Tuning an antibody against a BON domain protein

The target is a BON domain-containing protein from Nitrospirota bacteria. The site spans one face of a helix, the neighboring strands and several loops.

The target sequence: MLRPHRWLLLFLLSTSVGCLLPAPTTLPDSPQDGEISSRVEGRLAADEQGGLSDILVTTEHGTVTLTGTVQRAERKAKAAELARQVPGVRRVKNDLEIRATSAP

The starting antibody Fv: VH: QVQLVQSGAEVKKPGASVKVSCKASGYIFTNYRLHWVRQAPGQGLEWVGWIIPLVDKTFYAQKFRGRVTMTRDTSISTAYMELSRLRSDDTAVYYCARNERLPKHLALDYWGRGTLVTVSS VL: QAVLTQPPSVSGAPGQRVTISCTGSSSNNVIFGAIHWYQQLPGTAPKLLIYGDNKRPSGVPDRFSGSKSGTSASLAITGLQAEDEADYYCQSSVIGKGIQVFGGGTQLTVL

The two are predicted to dock like this:
């Protein structure tokens, strides 16, 4: 009659789950949304009249938002038309402002 | 962590060409426009142009048209600027810088450390 | 030709407020886009300080502020500190042209 005790802790390799904390919420683009934005920018930059390369393009879940300033309503409409031609664009929000140059 | 790592300093003679590289990491390279900006010693910043890496679309400041070519290799997340027919007044630090897209006004949110190009006889 | 004009230098004592102006002009009545500001510490690359006229990136203290009225923009620095001694550049685009324009730069000296 009598104890004892104690043989060995096995060092189990830790299965620590590496939780990747999400970045704060202003990461705008999935890879797919970022690709759409870049293709829209490419289409705008290729326009024959030019002057659409200053337009800011963001995409969230296939919704493209255009922001910035253009000089005429036709340029605003053209920018949205070009954006819609890009595969994966589900909706275009055309938030472009029109500011005419000072022309008498 | 976004980084733009540029190639090392270069010394060139007038009439030569130089090609500067800018390797991106910490973000999706093809999702952001990239600019090149130079700074002559003791001078201000001067815009050279931009590239949209996904679609290989470029736009150059008028001063550099005909002498600058901007390219990229998307497989290694690297942009390049080549300047030909170098003159002594092309001596400058050449920076690459990323366009911010959110929230956004085409600001340059991350910059490389710059590449000194010296053009001397 | 589109130009952004800044004073060549400004100075202030620690704790003071300074402002740096950025004024757009052109021969062709162009429209400038939003104004961005960059800080360049000696021997370093520029760093984005203010974007979209008045917005601060994460990590920029609220003692830095931007404003815009008409063709003129202003960077204000309150509670001036020695580490604020740097060159400051404004930047904008020419709407409809795709051209990017930097101001000539302002050297800030902390006395």
């Amino acid at each position: 009659m009598l104890r004892p005790h104690r043989w060995l802790l096995l060092f189990l390799l830790s299965t620590s789950v590496g939780c990747l904390l999400p970045a704060p919420t202003t990461l705008p683009d999935s890879p797919q949304d970022g690709e759409i934005s870049s293709r829209v920018e490419g289409r705008l930059a290729a326009d024959e009249q030019g002057g659409l390369s200053d337009i800011l393009v963001t995409t969230e879940h296939g919704t493209v938002t255009l922001t910035g300033t253009v000089q005429r309503a036709e340029r605003k409409a053209k920018a949205a038309e070009l954006a819609r031609q890009v595969p994966g664009v589900r909706r275009v929000k055309n938030d472009l402002e029109i500011r005419a140059t000072s022309a008498p | 962590q976004v980084q733009l790592v540029q190639s090392g300093a270069e010394v060139k003679k007038p009439g030569a060409s130089v090609k500067v590289s800018c390797k991106a990491s910490g973000y999706i390279f093809t999702n952001y426009r990239l600019h090149w900006v130079r700074q002559a010693p003791g001078q201000g910043l001067e815009w050279v142009g931009w590239i949209i890496p996904l679609v290989d679309k470029t736009f150059y400041a008028q001063k550099f048209r005909g002498r600058v070519t901007m390219t990229r290799d998307t497989s290694i997340s690297t942009a390049y600027m080549e300047l030909s027919r170098l003159r002594s007044d092309d001596t400058a630090v050449y920076y690459c810088a990323r366009n911010e897209r959110l929230p956004k006004h085409l600001a340059l949110d991350y910059w490389g450390r710059g590449t000194l190009v010296t053009v001397s006889s | 030709q589109a130009v952004l004009t800044q004073p060549p230098s400004v100075s202030g004592a620690p704790g003071q407020r300074v402002t740096i102006s950025c004024t757009g002009s052109s021969s062709n009545n162009v429209i400038f886009g939003a104004i961005h500001w960059y800080q360049q510490l000696p021997g370093t690359a520029p760093k984005l300080l203010i974007y979209g006229d008045n917005k601060r990136p994460s990590g920029v203290p609220d003692r830095f502020s931007g404003s815009k009225s008409g063709t003129s923009a202003s960077l204000a620095i309150t509670g001036l500190q020695a580490e604020d001694e740097a060159d400051y550049y404004c930047q904008s685009s020419v709407i409809g042209k795709g051209i990017q324009v930097f101001g000539g730069g302002t050297q800030l000296t902390v006395l």

Structures and outcomes here are computed rather than measured, with each effect reflecting how a modelled interface is rated. Numbering runs sequentially along each chain. Antibody residues are marked heavy-chain or light-chain, and all others belong to the target.

At the start, the heavy-chain loops cover the helix from Gly34 to Ala46. Both CDR3 loops meet Asp54, and the light chain also reaches the target's tail.

What does light-chain I31G do? The variant ranks about level with the starting design, which remains the current lead. Glycine gives up isoleucine's packing against Arg99 and Thr101 in the tail. The pose shifts and new contacts form, including heavy-chain Leu106 against Leu56, which may offset the loss.

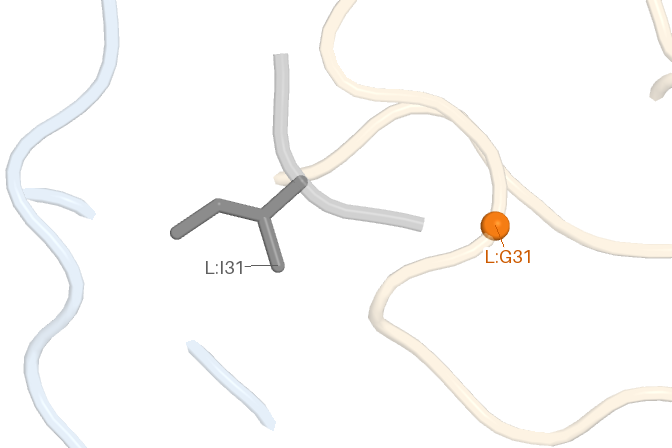
Light-chain I31G, with the old binder laid onto the new pose; close-ups show old side chains gray, new ones orange and target residues blue, though none is near enough here. Only one of the repeated predictions is pictured each time, with dashes for its possible hydrogen bonds; the text goes by what most predictions agree on, which may be fewer bonds.

How do heavy-chain N31Y, L102M and K104W fare together? They rank lower. Tyrosine lies against Pro31, Gly34 and Glu35, but methionine loses leucine's packing with Pro28 and Thr58. Tryptophan, like lysine, only grazes Leu56. The lost packing could be responsible, though the effects cannot be separated.

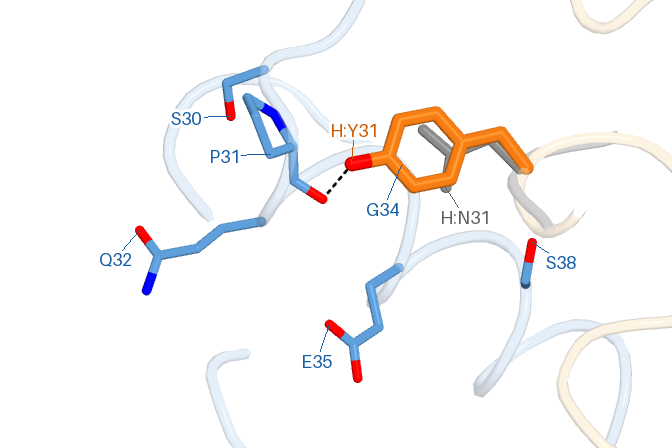
Heavy-chain N31Y beside target Pro31, Gly34, Glu35 and Ser38.

What comes of heavy-chain V55I? It ranks lower. The larger CDR-H2 side chain rests on Gly42 instead of Arg39, and light-chain Asn29 loses its hydrogen bond to Ser102. The extra carbon may fit less comfortably against the helix.

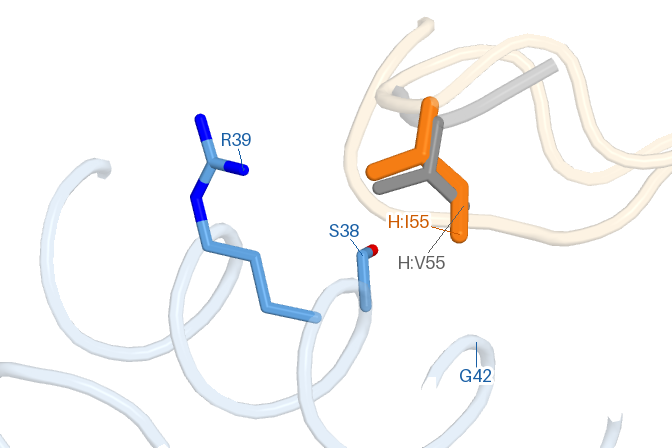
Heavy-chain V55I with target Ser38, Arg39 and Gly42.

And heavy-chain L106N? This variant ranks higher and becomes the current lead. Where leucine simply leaned on Asp54, asparagine in this CDR-H3 position hydrogen-bonds to its backbone. A small amide plausibly suits that polar spot better, even though heavy-chain Val55 loses contact with Arg39 and the light-chain bond to Ser102 disappears.

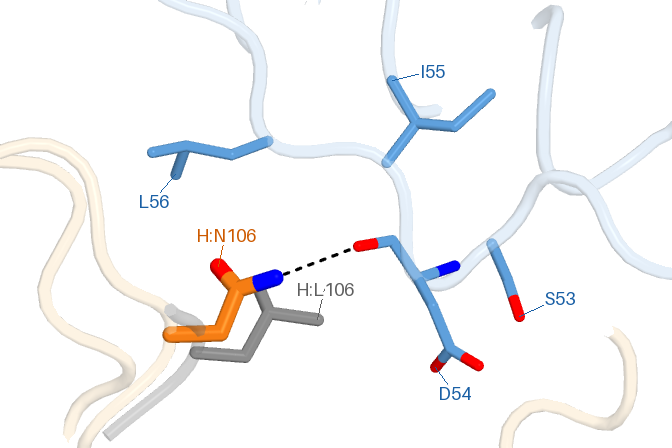
Heavy-chain L106N with target Ser53, Asp54, Ile55 and Leu56.

Where does heavy-chain N31F land? It ranks lower than the new lead. The ring, in CDR-H1, meets Pro28, Pro31 and Gly34, but the pose shifts and this position's hydrogen bonds to Ser38 and the Glu35 backbone vanish. In this setting, the added packing apparently fails to repay them.

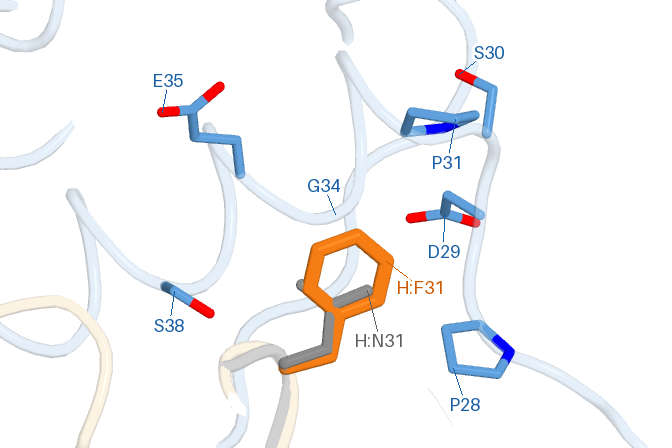
Heavy-chain N31F near target Pro28, Pro31 and Gly34, with the old binder laid onto the new pose.

What about heavy-chain Y32H with light-chain N28G and P57A? The combination ranks lower. Histidine keeps tyrosine's faint contact with Asp29 and Ser38, glycine drops a marginal one with Ser102, and light-chain position 57 has no lasting contact either way. These contacts do not explain the decline.

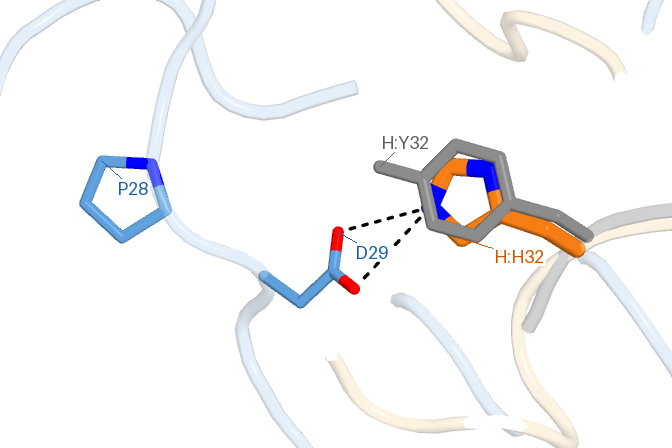
Heavy-chain Y32H near target Pro28 and Asp29.

How does light-chain I99V compare? The ranking is essentially unchanged, and the mutation is not kept. Neither side chain at this CDR-L3 position engages the target steadily, so trimming a carbon probably costs little.

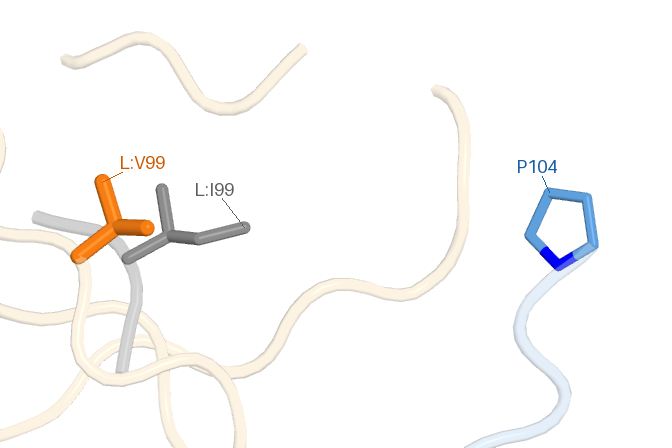
Light-chain I99V with target Pro104.

What happens with heavy-chain R101L? It ranks far lower. This CDR-H3 arginine forms a salt bridge with Glu41 and lies against Ser37 and Val57, spanning helix and strand. Leucine, shorter and uncharged, merely brushes Val57, and hydrogen bonds to Ser38 and Asp54 are lost elsewhere. Both charge and reach seem to matter.

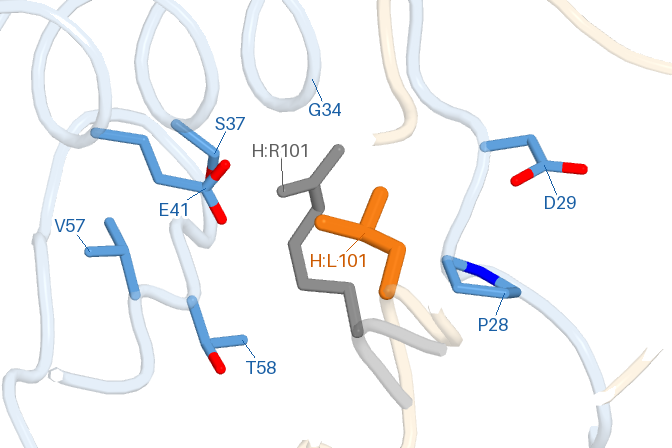
Heavy-chain R101L among target Ser37, Glu41, Val57 and Thr58.

What does heavy-chain Y32H do alone? It ranks about the same, so the current lead stands. Either ring only skims the target. Elsewhere, heavy-chain Asn106 loses its bond to the Asp54 backbone while light-chain Gln100 gains one to Asp54, among other trades that may cancel out.

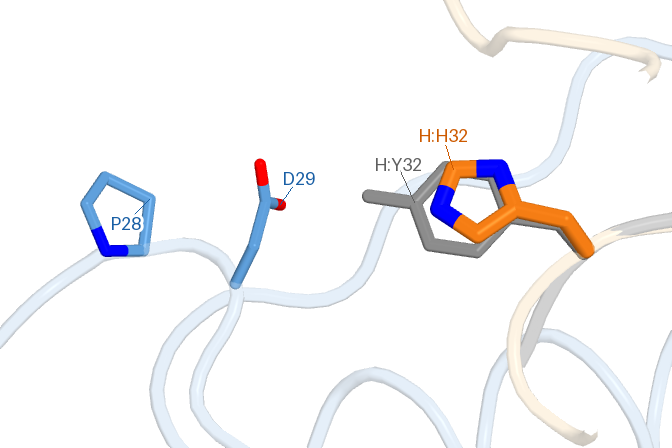
The single mutation heavy-chain Y32H beside target Pro28 and Asp29.

What if heavy-chain N31F and Y32H join light-chain Q100N? The variant ranks far higher, and all three mutations enter the current lead. Phenylalanine now lies against Gly34 and Glu35 while its backbone keeps the hydrogen bond to Ser38. Glycine leaves a flat patch on a helix, which can suit a ring. The histidine and the new asparagine make only glancing contact, with Ser38 and Asp54 respectively.

Nearby, heavy-chain Trp50 gains Ala45, heavy-chain Val55 regains Arg39, and heavy-chain Arg101 bonds to the Val57 backbone. Since phenylalanine alone ranks lower, context appears important, and no single mutation can take the credit.

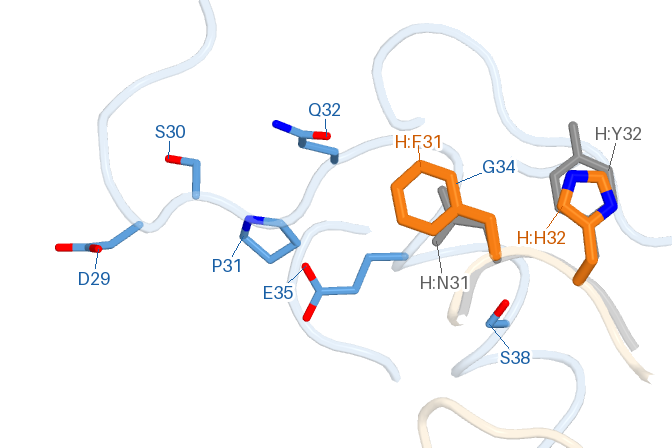
Heavy-chain N31F and Y32H with target Pro31, Gly34, Glu35 and Ser38.

How do heavy-chain V55Q and R101Y fare with light-chain G96P? They rank far lower, and the complex cannot be placed reliably. Tyrosine cannot reproduce arginine's salt bridge with Glu41, a plausible cause, though a polar glutamine by Arg39 or a proline stiffening CDR-L3 could contribute.

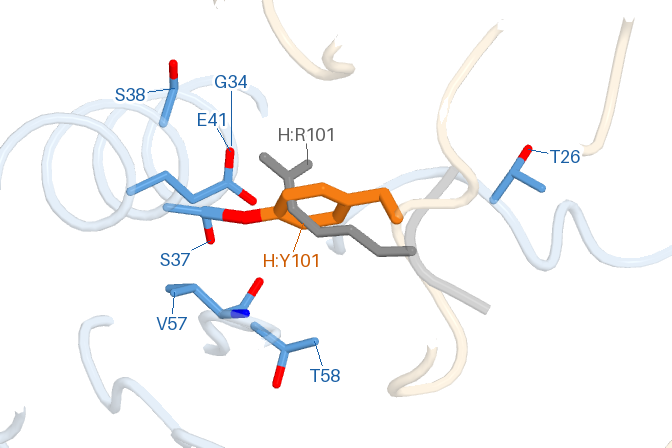
Heavy-chain R101Y with target Ser37, Glu41, Val57 and Thr58.

What follows from heavy-chain I52F, R101N and N106D? This variant also ranks far lower, with no trustworthy pose. The earlier contacts suggest possible reasons: Glu41 loses a positive partner and faces a bulkier neighbor, while a negative charge arrives beside Asp54.

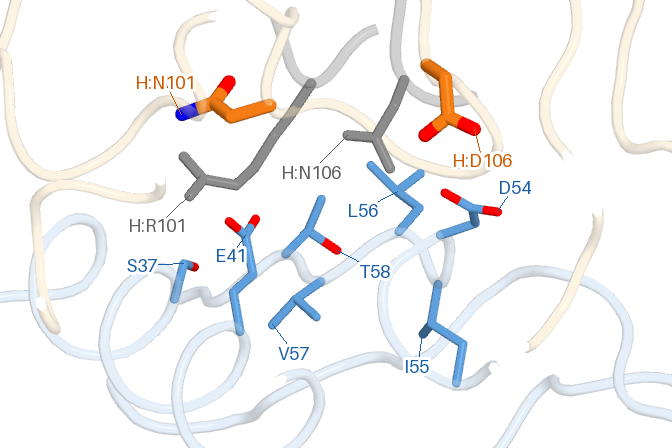
Heavy-chain R101N and N106D laid onto the earlier pose, near target Glu41, Asp54 and Val57.

And heavy-chain R33N, L54E and K104E? Together they rank far lower, leaving the pose uncertain. The replaced arginine pairs with Glu41 and bonds to the Ser53 backbone in the current lead, where the leucine covers Glu35, Ser38 and Arg39 and the lysine is peripheral. Removing positive charges and adding negative ones probably suits this acidic site poorly.

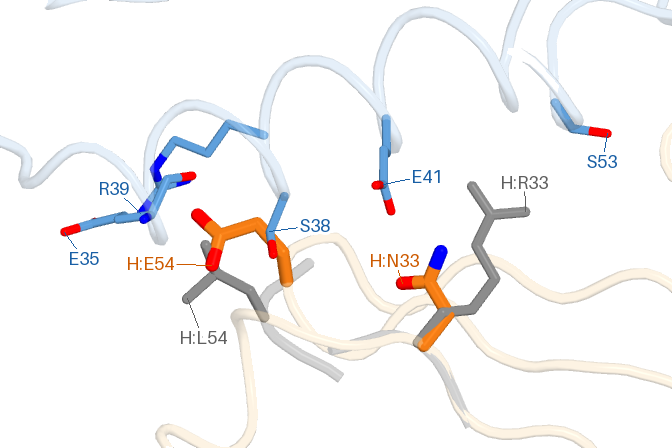
Heavy-chain L54E and R33N laid onto the earlier pose, near target Glu35, Arg39, Glu41 and Ser53.

What is the effect of light-chain N100I? It ranks far lower. Asparagine only grazes Asp54, and isoleucine makes no steady contact. Yet heavy-chain Phe31 loses its contacts with Glu35 and Ser38, and heavy-chain Leu54 leaves Arg39, while other contacts appear. The small polar residue may help position the loops, an indirect role its own contacts would not reveal.

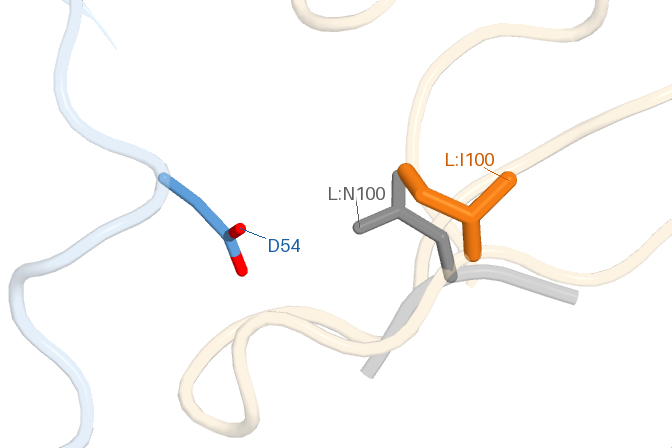
Light-chain N100I with target Asp54.

Where do the heavy-chain reversions F31N, H32Y and N106L leave things? The variant ranks far lower. Ring packing on Glu35 gives way to a hydrogen bond, the bond to the Asp54 backbone gives way to packing, and heavy-chain Arg101 leaves Thr58. Only light-chain Q100N still differs from the start, so it does not deliver the gain by itself.

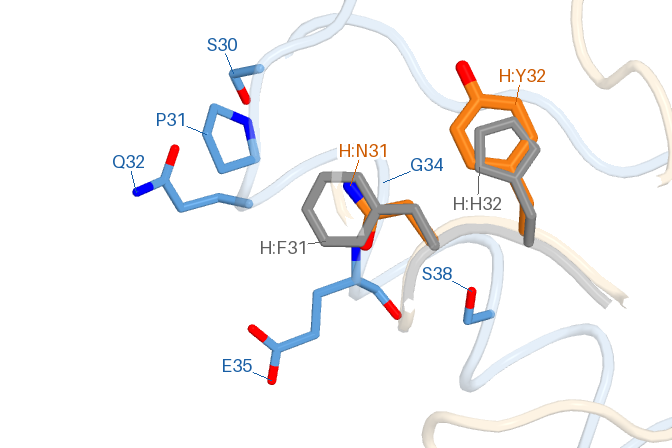
Heavy-chain F31N and H32Y with target Gly34, Glu35 and Ser38.

How do heavy-chain F31L and I52R do with light-chain I99H? They rank far lower, and no dependable pose emerges. Arginine might seem a natural partner for Glu41, but it could crowd the arginines already there. Losing the aromatic ring or adding the histidine may also matter.

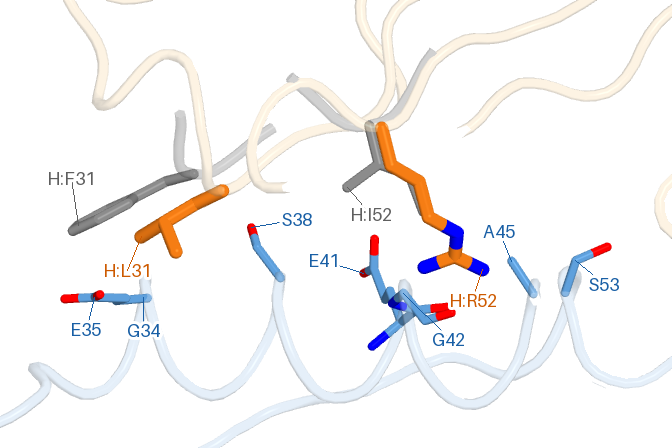
Heavy-chain F31L and I52R laid onto the earlier pose, near target Gly34, Glu35 and Glu41.

The best design overall carries heavy-chain N31F, Y32H and L106N with light-chain Q100N. It ranks far higher than the start, and its interface is predicted with confidence.

Its sequence: VH: QVQLVQSGAEVKKPGASVKVSCKASGYIFTFHRLHWVRQAPGQGLEWVGWIIPLVDKTFYAQKFRGRVTMTRDTSISTAYMELSRLRSDDTAVYYCARNERLPKHNALDYWGRGTLVTVSS VL: QAVLTQPPSVSGAPGQRVTISCTGSSSNNVIFGAIHWYQQLPGTAPKLLIYGDNKRPSGVPDRFSGSKSGTSASLAITGLQAEDEADYYCQSSVIGKGINVFGGGTQLTVL

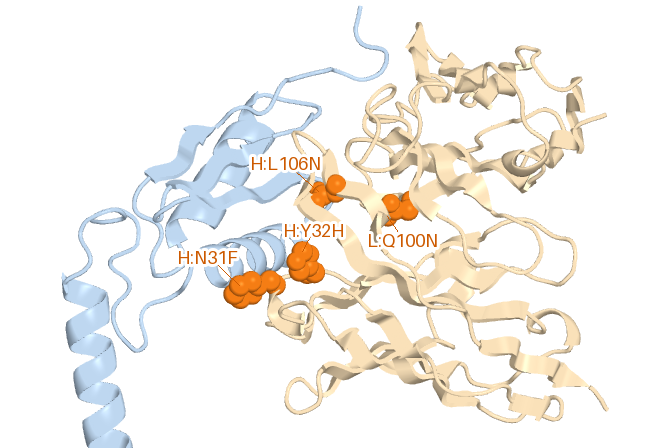
The final complex, with the target pale blue, the binder pale orange and side chains that differ from the start as orange spheres.

The predictions favor positive charge aimed at Glu41, supplied by heavy-chain Arg33 and Arg101, with the latter also reaching the strand at Val57. Around them, heavy-chain Trp50, Ile52, Leu54 and Val55 provide hydrophobic cover for the helix. Near Asp54, small neutral amides are favored at heavy-chain 106 and light-chain 100. Phenylalanine at heavy-chain 31 covers Gly34, but is favored only in company with heavy-chain His32 and light-chain Asn100.

The predictions argue against replacing heavy-chain Arg101, enlarging heavy-chain Val55, or swapping those amides for hydrophobic residues. On the less direct evidence of combined mutations, they also disfavor bulk at heavy-chain 52 and new acidic side chains facing Glu35 or Asp54.